# Side-chain replacements in an antibody Fv against a GxxExxY protein

The target was a GxxExxY protein from Chloroflexota: MTNPLKKVYLPVDYEVEKIGKIVLDAAYKVHTALGPGLLESAYQTAVKHVIEKGGTLAETEVKLPIMFDGLKIESAFRLDMLVAKCVIVEFKAVETMHLIYETQMITYLRLSGLRLGYLINFNVRHLKDGIQRIVV

The starting Fv, numbered sequentially along each chain, was: VH: EVQLVQSGAEVKKPGSSVKVSCKASGGTFSSSAYSWVRQAPGQGLEWMGVIEPFLDKTDYAQKFQGRVTITADESTSTAYMELSSLRSEDTAVYYCARAAGIFVTTPILYWGQGTLVTVSS VL: NFMLTQPHSVSESPGKTVTISCTRSSGSKLSGGIQWYQQRPGSAPTTVIYRGTQRLSGVPDRFSGSIDSSSNSASLTISGLKTEDEADYYCQSVNTSTFEWVFGGGTKLTVL

Computed backbone of the complex, before any changes:
């Protein structure tokens, strides 16, 4: 018997899922090669390299303004990485993941109209324990 | 309520340029990408290009590269498409379209009413 | 680059159900990155379905979208056909490598 209160999320587009797989494959390759303990900028740079070597666009440090009461605040948010203009990636290298990181990703997805993001903490022994998939 | 209101019909001579405007209302102008799509008489829809005002980026269909310029003015919430070196085959209805999000990869949800551009001598 | 193929025309009687197909020519499987637009004669297109299956607010629930990955196609289904459904219908997707929009050729729906 299904739980009647469980939300039914819309499937993410196959093309977007394919881009997500490219991101995760790159993240695993980088984590296997470099291991934990580096600055998050090192992982961001390495993942960008792997993704782009495979022929996929990866933009970093993408600025997002916000609008407040008619005022445009130009540098309110910055995406760590945007892959193929359809998947947001946020890199962390922290001991403890905070709930604010998920809230931030949800905000980014809603502001941009994108559906899929990955929050990836590289400071873990096994990368699967550092990956959080976020869909809106 | 989201609306896109385009400038009026134009008649142009071959070799000239046309600039079509698309004023957006409802929501935040820069929170959407804006595409331009044209339709020649009796023909299907043809994508021309996009502006992502949030990121100040444009992309153009290869067919129109070098002839089309798409711009936006956030202060007036207006996107523009300019097509130069007009020929008779550029006679079409030109539509602007507003995306769900800030990137071209998000779906178009709202369309302008269209602007007829007639190119004749 | 890929193409989206639609039948040139379909027809059906009022009250019946029609399905319009949209087939991706090659490459990646078609999943849910398909939009459907309705264009009545003399009017601008309007969005009916986005992301393969989602109705835009205000679109009647007799319009539905579906994906068949095995045949690499998407479908727009209109049940309870009404004469006002007579229009051209276009499918559309985005090439994630070039960021160009790809439209299907359009399908003229006649309600007889």
């Amino acid at each position: 018997m299904t739980n009647p209160l469980k939300k039914v999320y819309l499937p993410v587009d196959y093309e977007v899922e394919k881009i997500g797989k490219i991101v995760l494959d790159a993240a695993y390759k980088v984590h296997t090669a470099l291991g934990p303990g580096l600055l998050e900028s090192a992982y961001q740079t390495a993942v960008k390299h792997v993704i782009e070597k495979g022929g996929t666009l990866a933009e970093t440090e993408v600025k997002l303004p916000i609008m407040f009461d008619g005022l445009k605040i130009e540098s309110a948010f910055r995406l760590d990485m945007l892959v193929a203009k359809c998947v947001i990636v946020e890199f962390k290298a922290v001991e403890t993941m905070h709930l604010i990181y998920e809230t931030q990703m949800i905000t980014y997805l809603r502001l941009s109209g994108l559906r899929l993001g990955y929050l990836i903490n590289f400071n873990v022994r096994h990368l699967k324990d550092g990956i959080q998939r976020i869909v809106v | 309520e989201v609306q896109l209101v385009q400038s009026g019909a134009e008649v142009k001579k071959p070799g000239s340029s046309v600039k079509v405007s698309c004023k957006a209302s409802g929501g935040t102008f820069s929170s959407s990408a804006y595409s331009w799509v044209r339709q020649a008489p009796g023909q299907g829809l043809e994508w021309m290009g996009v502006i992502e005002p949030f990121l100040d980026k444009t992309d153009y269909a290869q067919k129109f590269q070098g002839r089309v310029t798409i711009t936006a003015d956030e202060s007036t919430s207006t996107a523009y498409m300019e097509l130069s070196s007009l020929r008779s085959e550029d006679t079409a209805v030109y539509y602007c379209a507003r995306a769900a999000g800030i990137f071209v990869t998000t779906p178009i949800l709202y369309w302008g009413q269209g602007t007829l551009v007639t190119v004749s001598s | 680059n890929f193409m989206l193929t639609q039948p040139h025309s379909v027809s059906e009687s009022p009250g019946k159900t029609v399905t319009i197909s949209c087939t991706r020519s090659s490459g990646s499987k078609l999943s849910g990155g398909i939009q459907w637009y309705q264009q009545r004669p003399g009017s601008a297109p309007t969005t009916v379905i986005y992301r393969g299956t989602q109705r835009l607010s205000g679109v009647p629930d007799r319009f539905s979208g579906s994906i068949d990955s095995s045949s690499n196609s998407a479908s727009l289904t209109i049940s309870g056909l009404k004469t006002e459904d007579e229009a051209d219908y276009y499918c559309q997707s985005v090439n994630t490598s070039t960021f160009e929009w790809v439209f299907g050729g359009g399908t003229k729906l006649t309600v007889l």

Every structure described here, and every gain, loss or tie, was a computational estimate rather than a measurement.

## Trial 1: VL K29F, G33A and T96Q

The VL K29F, G33A and T96Q variant was predicted to bind worse than the starting design, which remained the baseline. Originally, VL K29 lay against target Y14, VL G33 grazed target D13, and VL T96 hydrogen-bonded to target E15. The variant could not be placed reliably on the target, so the fate of these contacts was unknown.

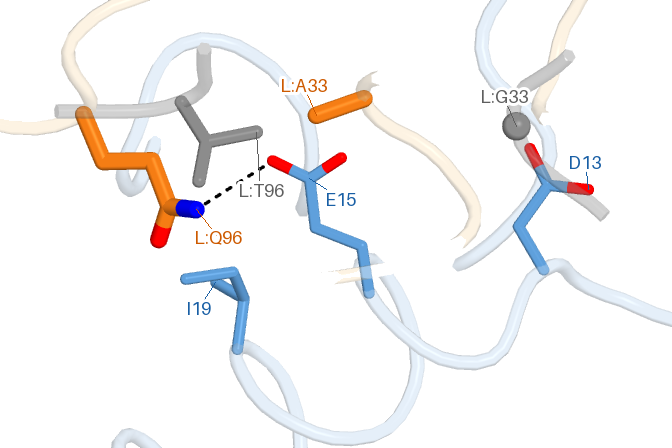
VL T96Q and G33A are shown with old side chains in gray, new ones in orange, and target D13, E15 and I19 in blue. These views use one predicted model apiece and draw its polar contacts as dashes; the text follows the consensus of the predictions, so the two can differ.

## Trial 2: VH L55F and G101F, VL T96A

Combining VH L55F and G101F with VL T96A gave poorer computed performance than the baseline. VH L55 had brushed target V62 and K63, and VH G101 target S112 and G113. Two new rings may have crowded these sites, and alanine could not supply the hydroxyl of VL T96 near target E15. No dependable structure was available to distinguish these explanations.

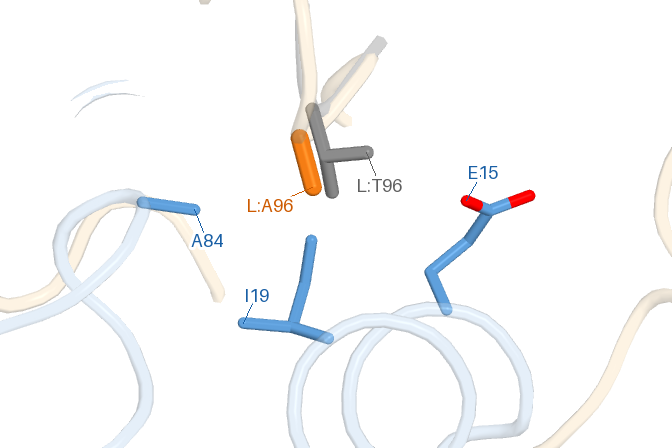
VL T96A is shown beside target E15, I19 and A84.

## Trial 3: VH F54L and K57P, VL G32L

Carrying VH F54L and K57P with VL G32L, the Fv was predicted to be a far stronger binder, and it became the baseline. VH F54 had rested on target L64 and P65, whereas the smaller leucine kept only P65. Proline removed the salt bridge from VH K57 to target E59. VL L32 made no lasting contact where glycine had skimmed target D13 and Y14.

These losses did not explain the gain, although they showed that the E59 salt bridge was dispensable in this combination.

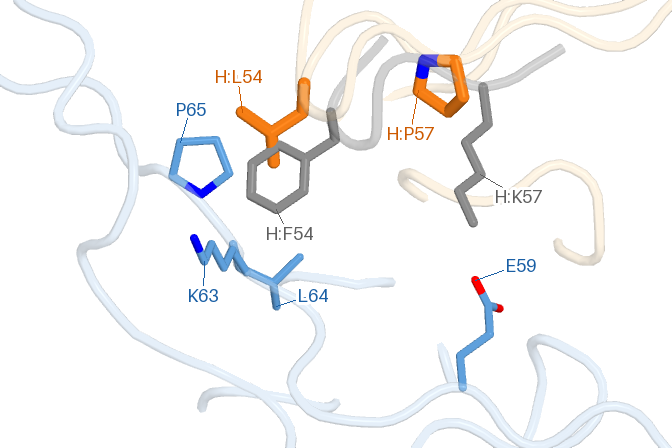
VH F54L and K57P are shown with target E59, K63, L64 and P65.

## Trial 4: VH E52F and I102Q

With VH E52F and I102Q, the target was expected to be held far more weakly, and the pair was dropped. In the baseline, VH E52 formed a salt bridge with target K85, while VH I102 lay against target S112 and shared a backbone hydrogen bond with it. The variant's binding geometry was uncertain. Either losing the charge pair or putting a polar amide at a packing site could have been costly.

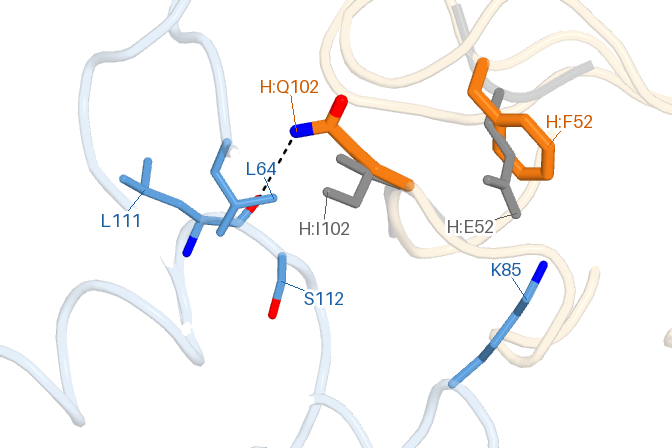
VH I102Q and E52F appear among target L64, K85, L111 and S112.

## Trial 5: VH L55K, VL S31A and Q54S

The variant with VH L55K and VL S31A and Q54S bound worse in the prediction and was not kept. At VH 55, nonpolar contact with target L64 gave way to a hydrogen bond to the backbone of target K63. The shorter VL S54 lost target L10, and VL 31 remained marginal to target E15. The lost packing apparently outweighed both the hydrogen bond and a new contact between VL L32 and target C86.

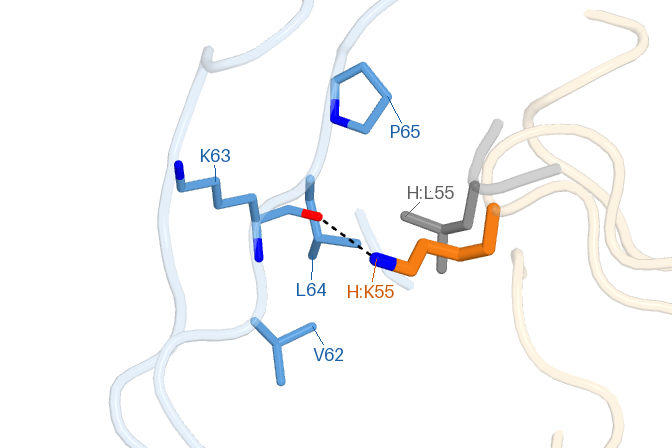
VH L55K is shown along target V62, K63, L64 and P65.

## Trial 6: VL L32G and T96L

The VL L32G and T96L variant was computed to perform better than the baseline and took its place. VL T96 had by then only grazed target A84, whereas leucine settled against both I19 and A84. The restored VL G32 lightly touched target E15, and VL R24 drew near the like-charged target K18. Better coverage of a nonpolar patch was the likeliest explanation, although the leucine was not tested alone.

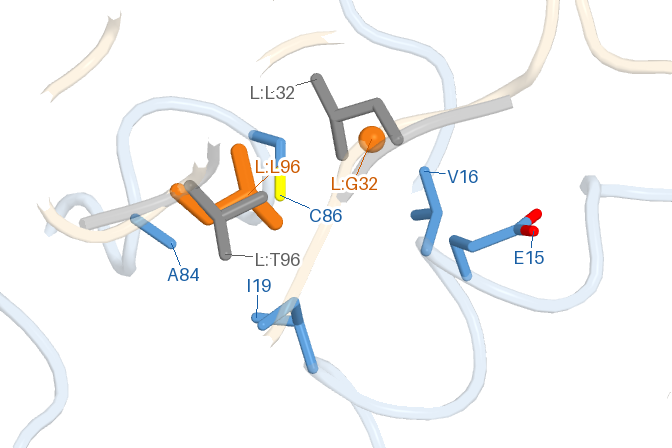
VL T96L and L32G appear with target E15, V16, I19, A84 and C86.

## Trial 7: VH L54K and T105Y

Bearing VH L54K and T105Y, the Fv was modelled as a far weaker binder than the baseline, with no trustworthy placement on the target. VH L54 had contacted target P65, and VH T105 had lain against target K85 while hydrogen-bonding to its backbone. Lysine brought charge to a nonpolar contact, and tyrosine was probably too long to reproduce threonine's close hydrogen bond.

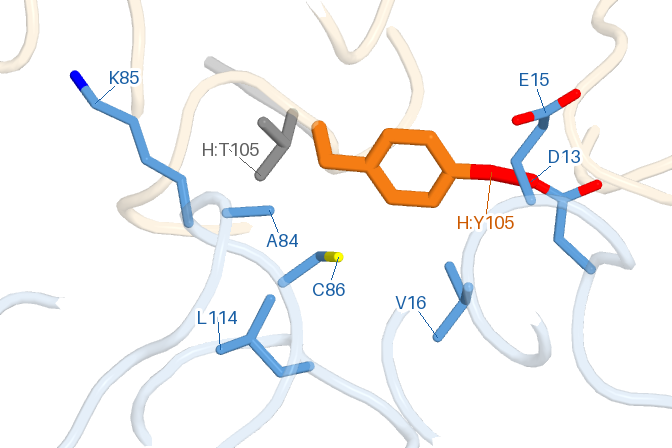
VH T105Y is shown with target residues including A84, K85, C86 and L114.

## Trial 8: VH E52Y, L55D and F103L

Adopting VH E52Y, L55D and F103L was predicted to loosen the hold on the target greatly, so the baseline stood. The replacements removed the acidic partner of target K85, put a charge where leucine had met target L64, and took away the ring that spanned target L82, S112 and L114. Any of these might have mattered, but the modelled complex was too uncertain to apportion the loss.

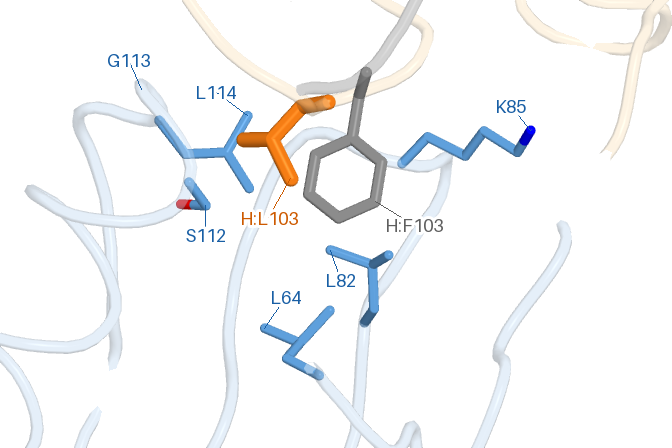
VH F103L is laid onto the baseline pose near target L64, L82, S112 and L114.

## Trial 9: VH A100L, VL G32L

The VH A100L and VL G32L variant was predicted to bind about as well as the baseline, which was retained. Like the alanine before it, VH L100 only brushed target G113. VL L32 skimmed target E15 and V16. Both positions seemed to tolerate a larger side chain without gaining useful packing.

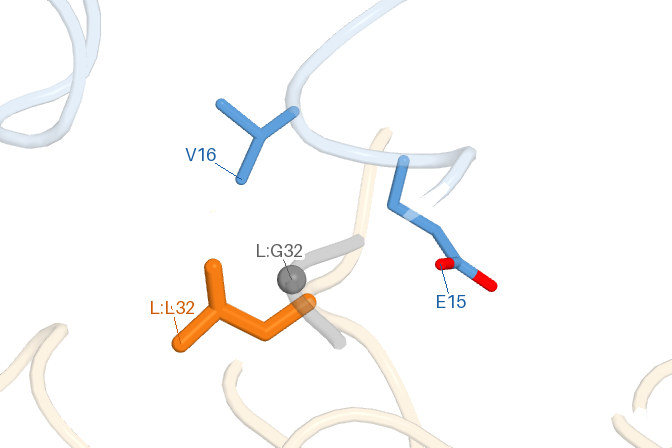
VL G32L is shown beside target E15 and V16.

## Trial 10: VL L96Q and S97T

The VL L96Q and S97T variant fell far below the baseline in computed performance. Glutamine lay against target E15 and gave up leucine's contacts with target I19 and A84. VL T97 lost only a glancing contact with target G55. VL R24 no longer sat near target K18, but any electrostatic relief was insufficient. Together with trial 6, this suggested that VL 96 needed a substantial nonpolar side chain.

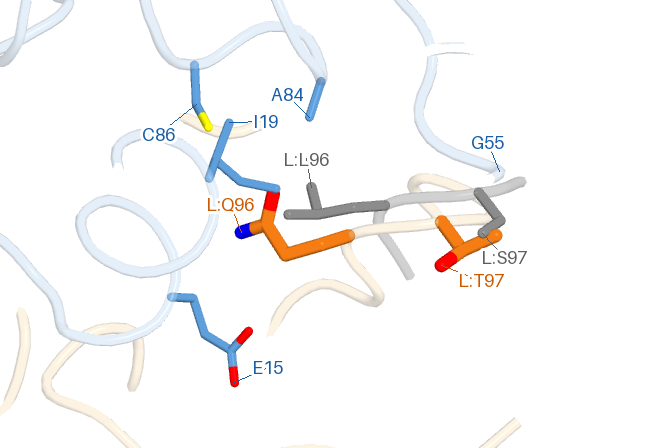
VL L96Q and S97T appear with target E15, I19, G55, A84 and C86.

## Trial 11: VH F103P, VL R51F

With VH F103P and VL R51F, the Fv was expected to be a far weaker binder than the baseline, and no credible complex emerged. Proline could hardly have covered target L82, S112 and L114 as phenylalanine had, and it may have distorted CDR-H3. VL R51 had rested on target D13 and R115 and hydrogen-bonded to the backbone of target G113, a bond unavailable to a phenyl ring.

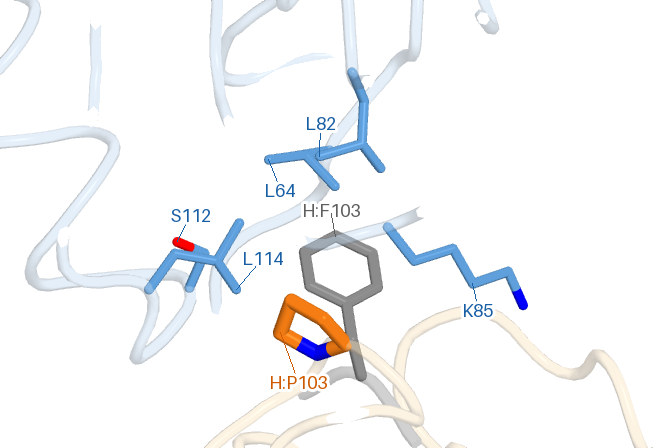
VH F103P is superimposed on the baseline pose with target L64, L82, K85, S112 and L114.

## Trial 12: VL S31Y and G52D

With VL S31Y and G52D, the target was predicted to be held more tightly, and both were carried forward. VL G52 had made no stable contact, but aspartate lay against target D13 and hydrogen-bonded to the backbone of target Y14. Framework residue VL I67 also gained contact with Y14. VL Y31, like serine, scarcely reached target E15. The contacts thus pointed to the aspartate, despite its acidic neighbor, although the two replacements were never separated.

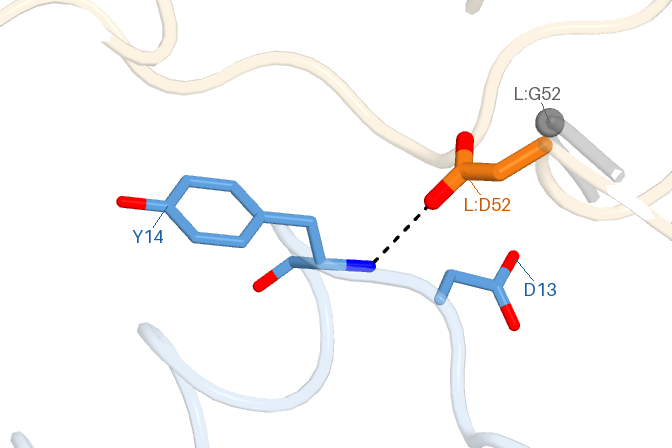
VL G52D is shown with target D13 and Y14.

## Trial 13: VH T106D, VL L30F

The VH T106D and VL L30F variant bound far worse than the baseline in the prediction. VH T106 had lightly touched target S112, G113 and L114, and VL L30 had nestled against target I19. Aspartate may have been partly buried without a partner, or phenylalanine may have been too bulky beside the target helix. Neither idea could be checked, because the variant's position was poorly defined.

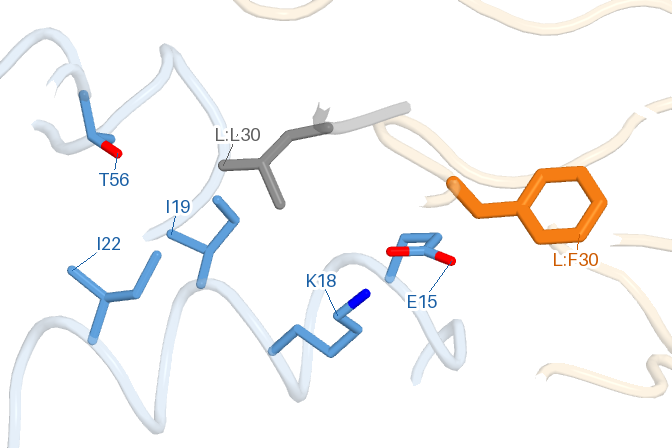
VL L30F is overlaid on the baseline pose beside target E15, K18, I19, I22 and T56.

## Trial 14: VH I102N, VL R51Y

The VH I102N and VL R51Y variant was computed to perform far worse, leaving the baseline unchanged. VH N102 kept the backbone hydrogen bond with target S112 and added a bond to the backbone of target L111, but lost isoleucine's packing against L64 and S112. VL Y51 still lay against target D13 and R115 but lacked the bond to G113. The salt bridge between VH E52 and target K85 also disappeared. The added polar contact evidently did not offset these losses.

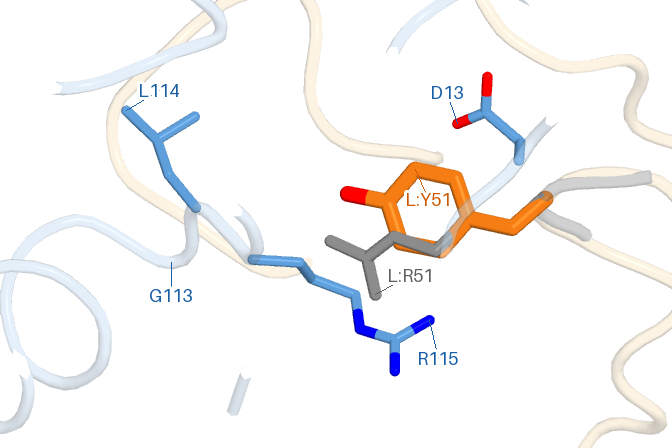
VL R51Y appears among target D13, G113, L114 and R115.

## VH F54L and K57P with VL S31Y, G52D and T96L

The best design came from trial 12 and was predicted to bind far better than the starting Fv.

Its sequence was: VH: EVQLVQSGAEVKKPGSSVKVSCKASGGTFSSSAYSWVRQAPGQGLEWMGVIEPLLDPTDYAQKFQGRVTITADESTSTAYMELSSLRSEDTAVYYCARAAGIFVTTPILYWGQGTLVTVSS VL: NFMLTQPHSVSESPGKTVTISCTRSSGSKLYGGIQWYQQRPGSAPTTVIYRDTQRLSGVPDRFSGSIDSSSNSASLTISGLKTEDEADYYCQSVNLSTFEWVFGGGTKLTVL

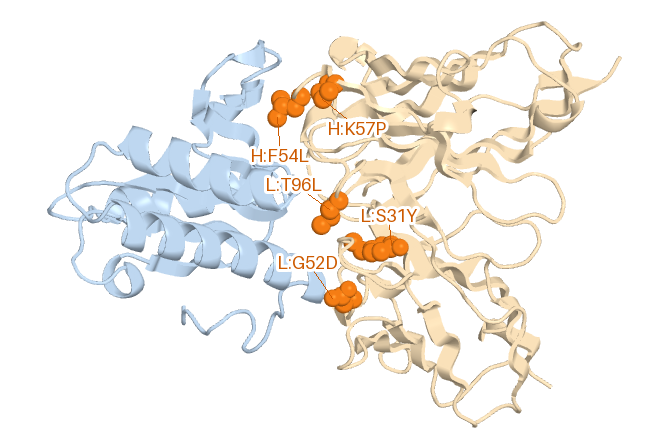
The whole complex is shown with the target in pale blue, the binder in pale orange, and side chains that differ from the start as orange spheres.

## What the predictions favored

The predictions favored nonpolar side chains of suitable size on the target's nonpolar patches. In CDR-H3, aliphatic VH I102 and aromatic VH F103 together covered target L64, L82, S112 and L114, while leucines at VH 54 and 55 met target P65 and L64. VL L30, L96 and F99 covered the region of target I19, L57, A84 and C86. The evidence was clearest for leucine at VL 96, although every preference was inferred from grouped replacements.

The favored polar residues mostly addressed the target's backbone: a compact threonine at VH 105 for K85, arginine at VL 51 for G113, and aspartate at VL 52 for Y14. An acid at VH 52 paired with the side chain of target K85, and every variant known to lack that pairing fared far worse.

The predictions disfavored combinations that put polar or charged groups at VH 54, 55 or 102 or at VL 96, or that removed the ring at VH 103. Aromatic replacements at VH 52 or 105, or at VL 30 or 51, likewise accompanied large losses. Variants that gained a hydrogen bond while surrendering established packing were predicted to bind more weakly.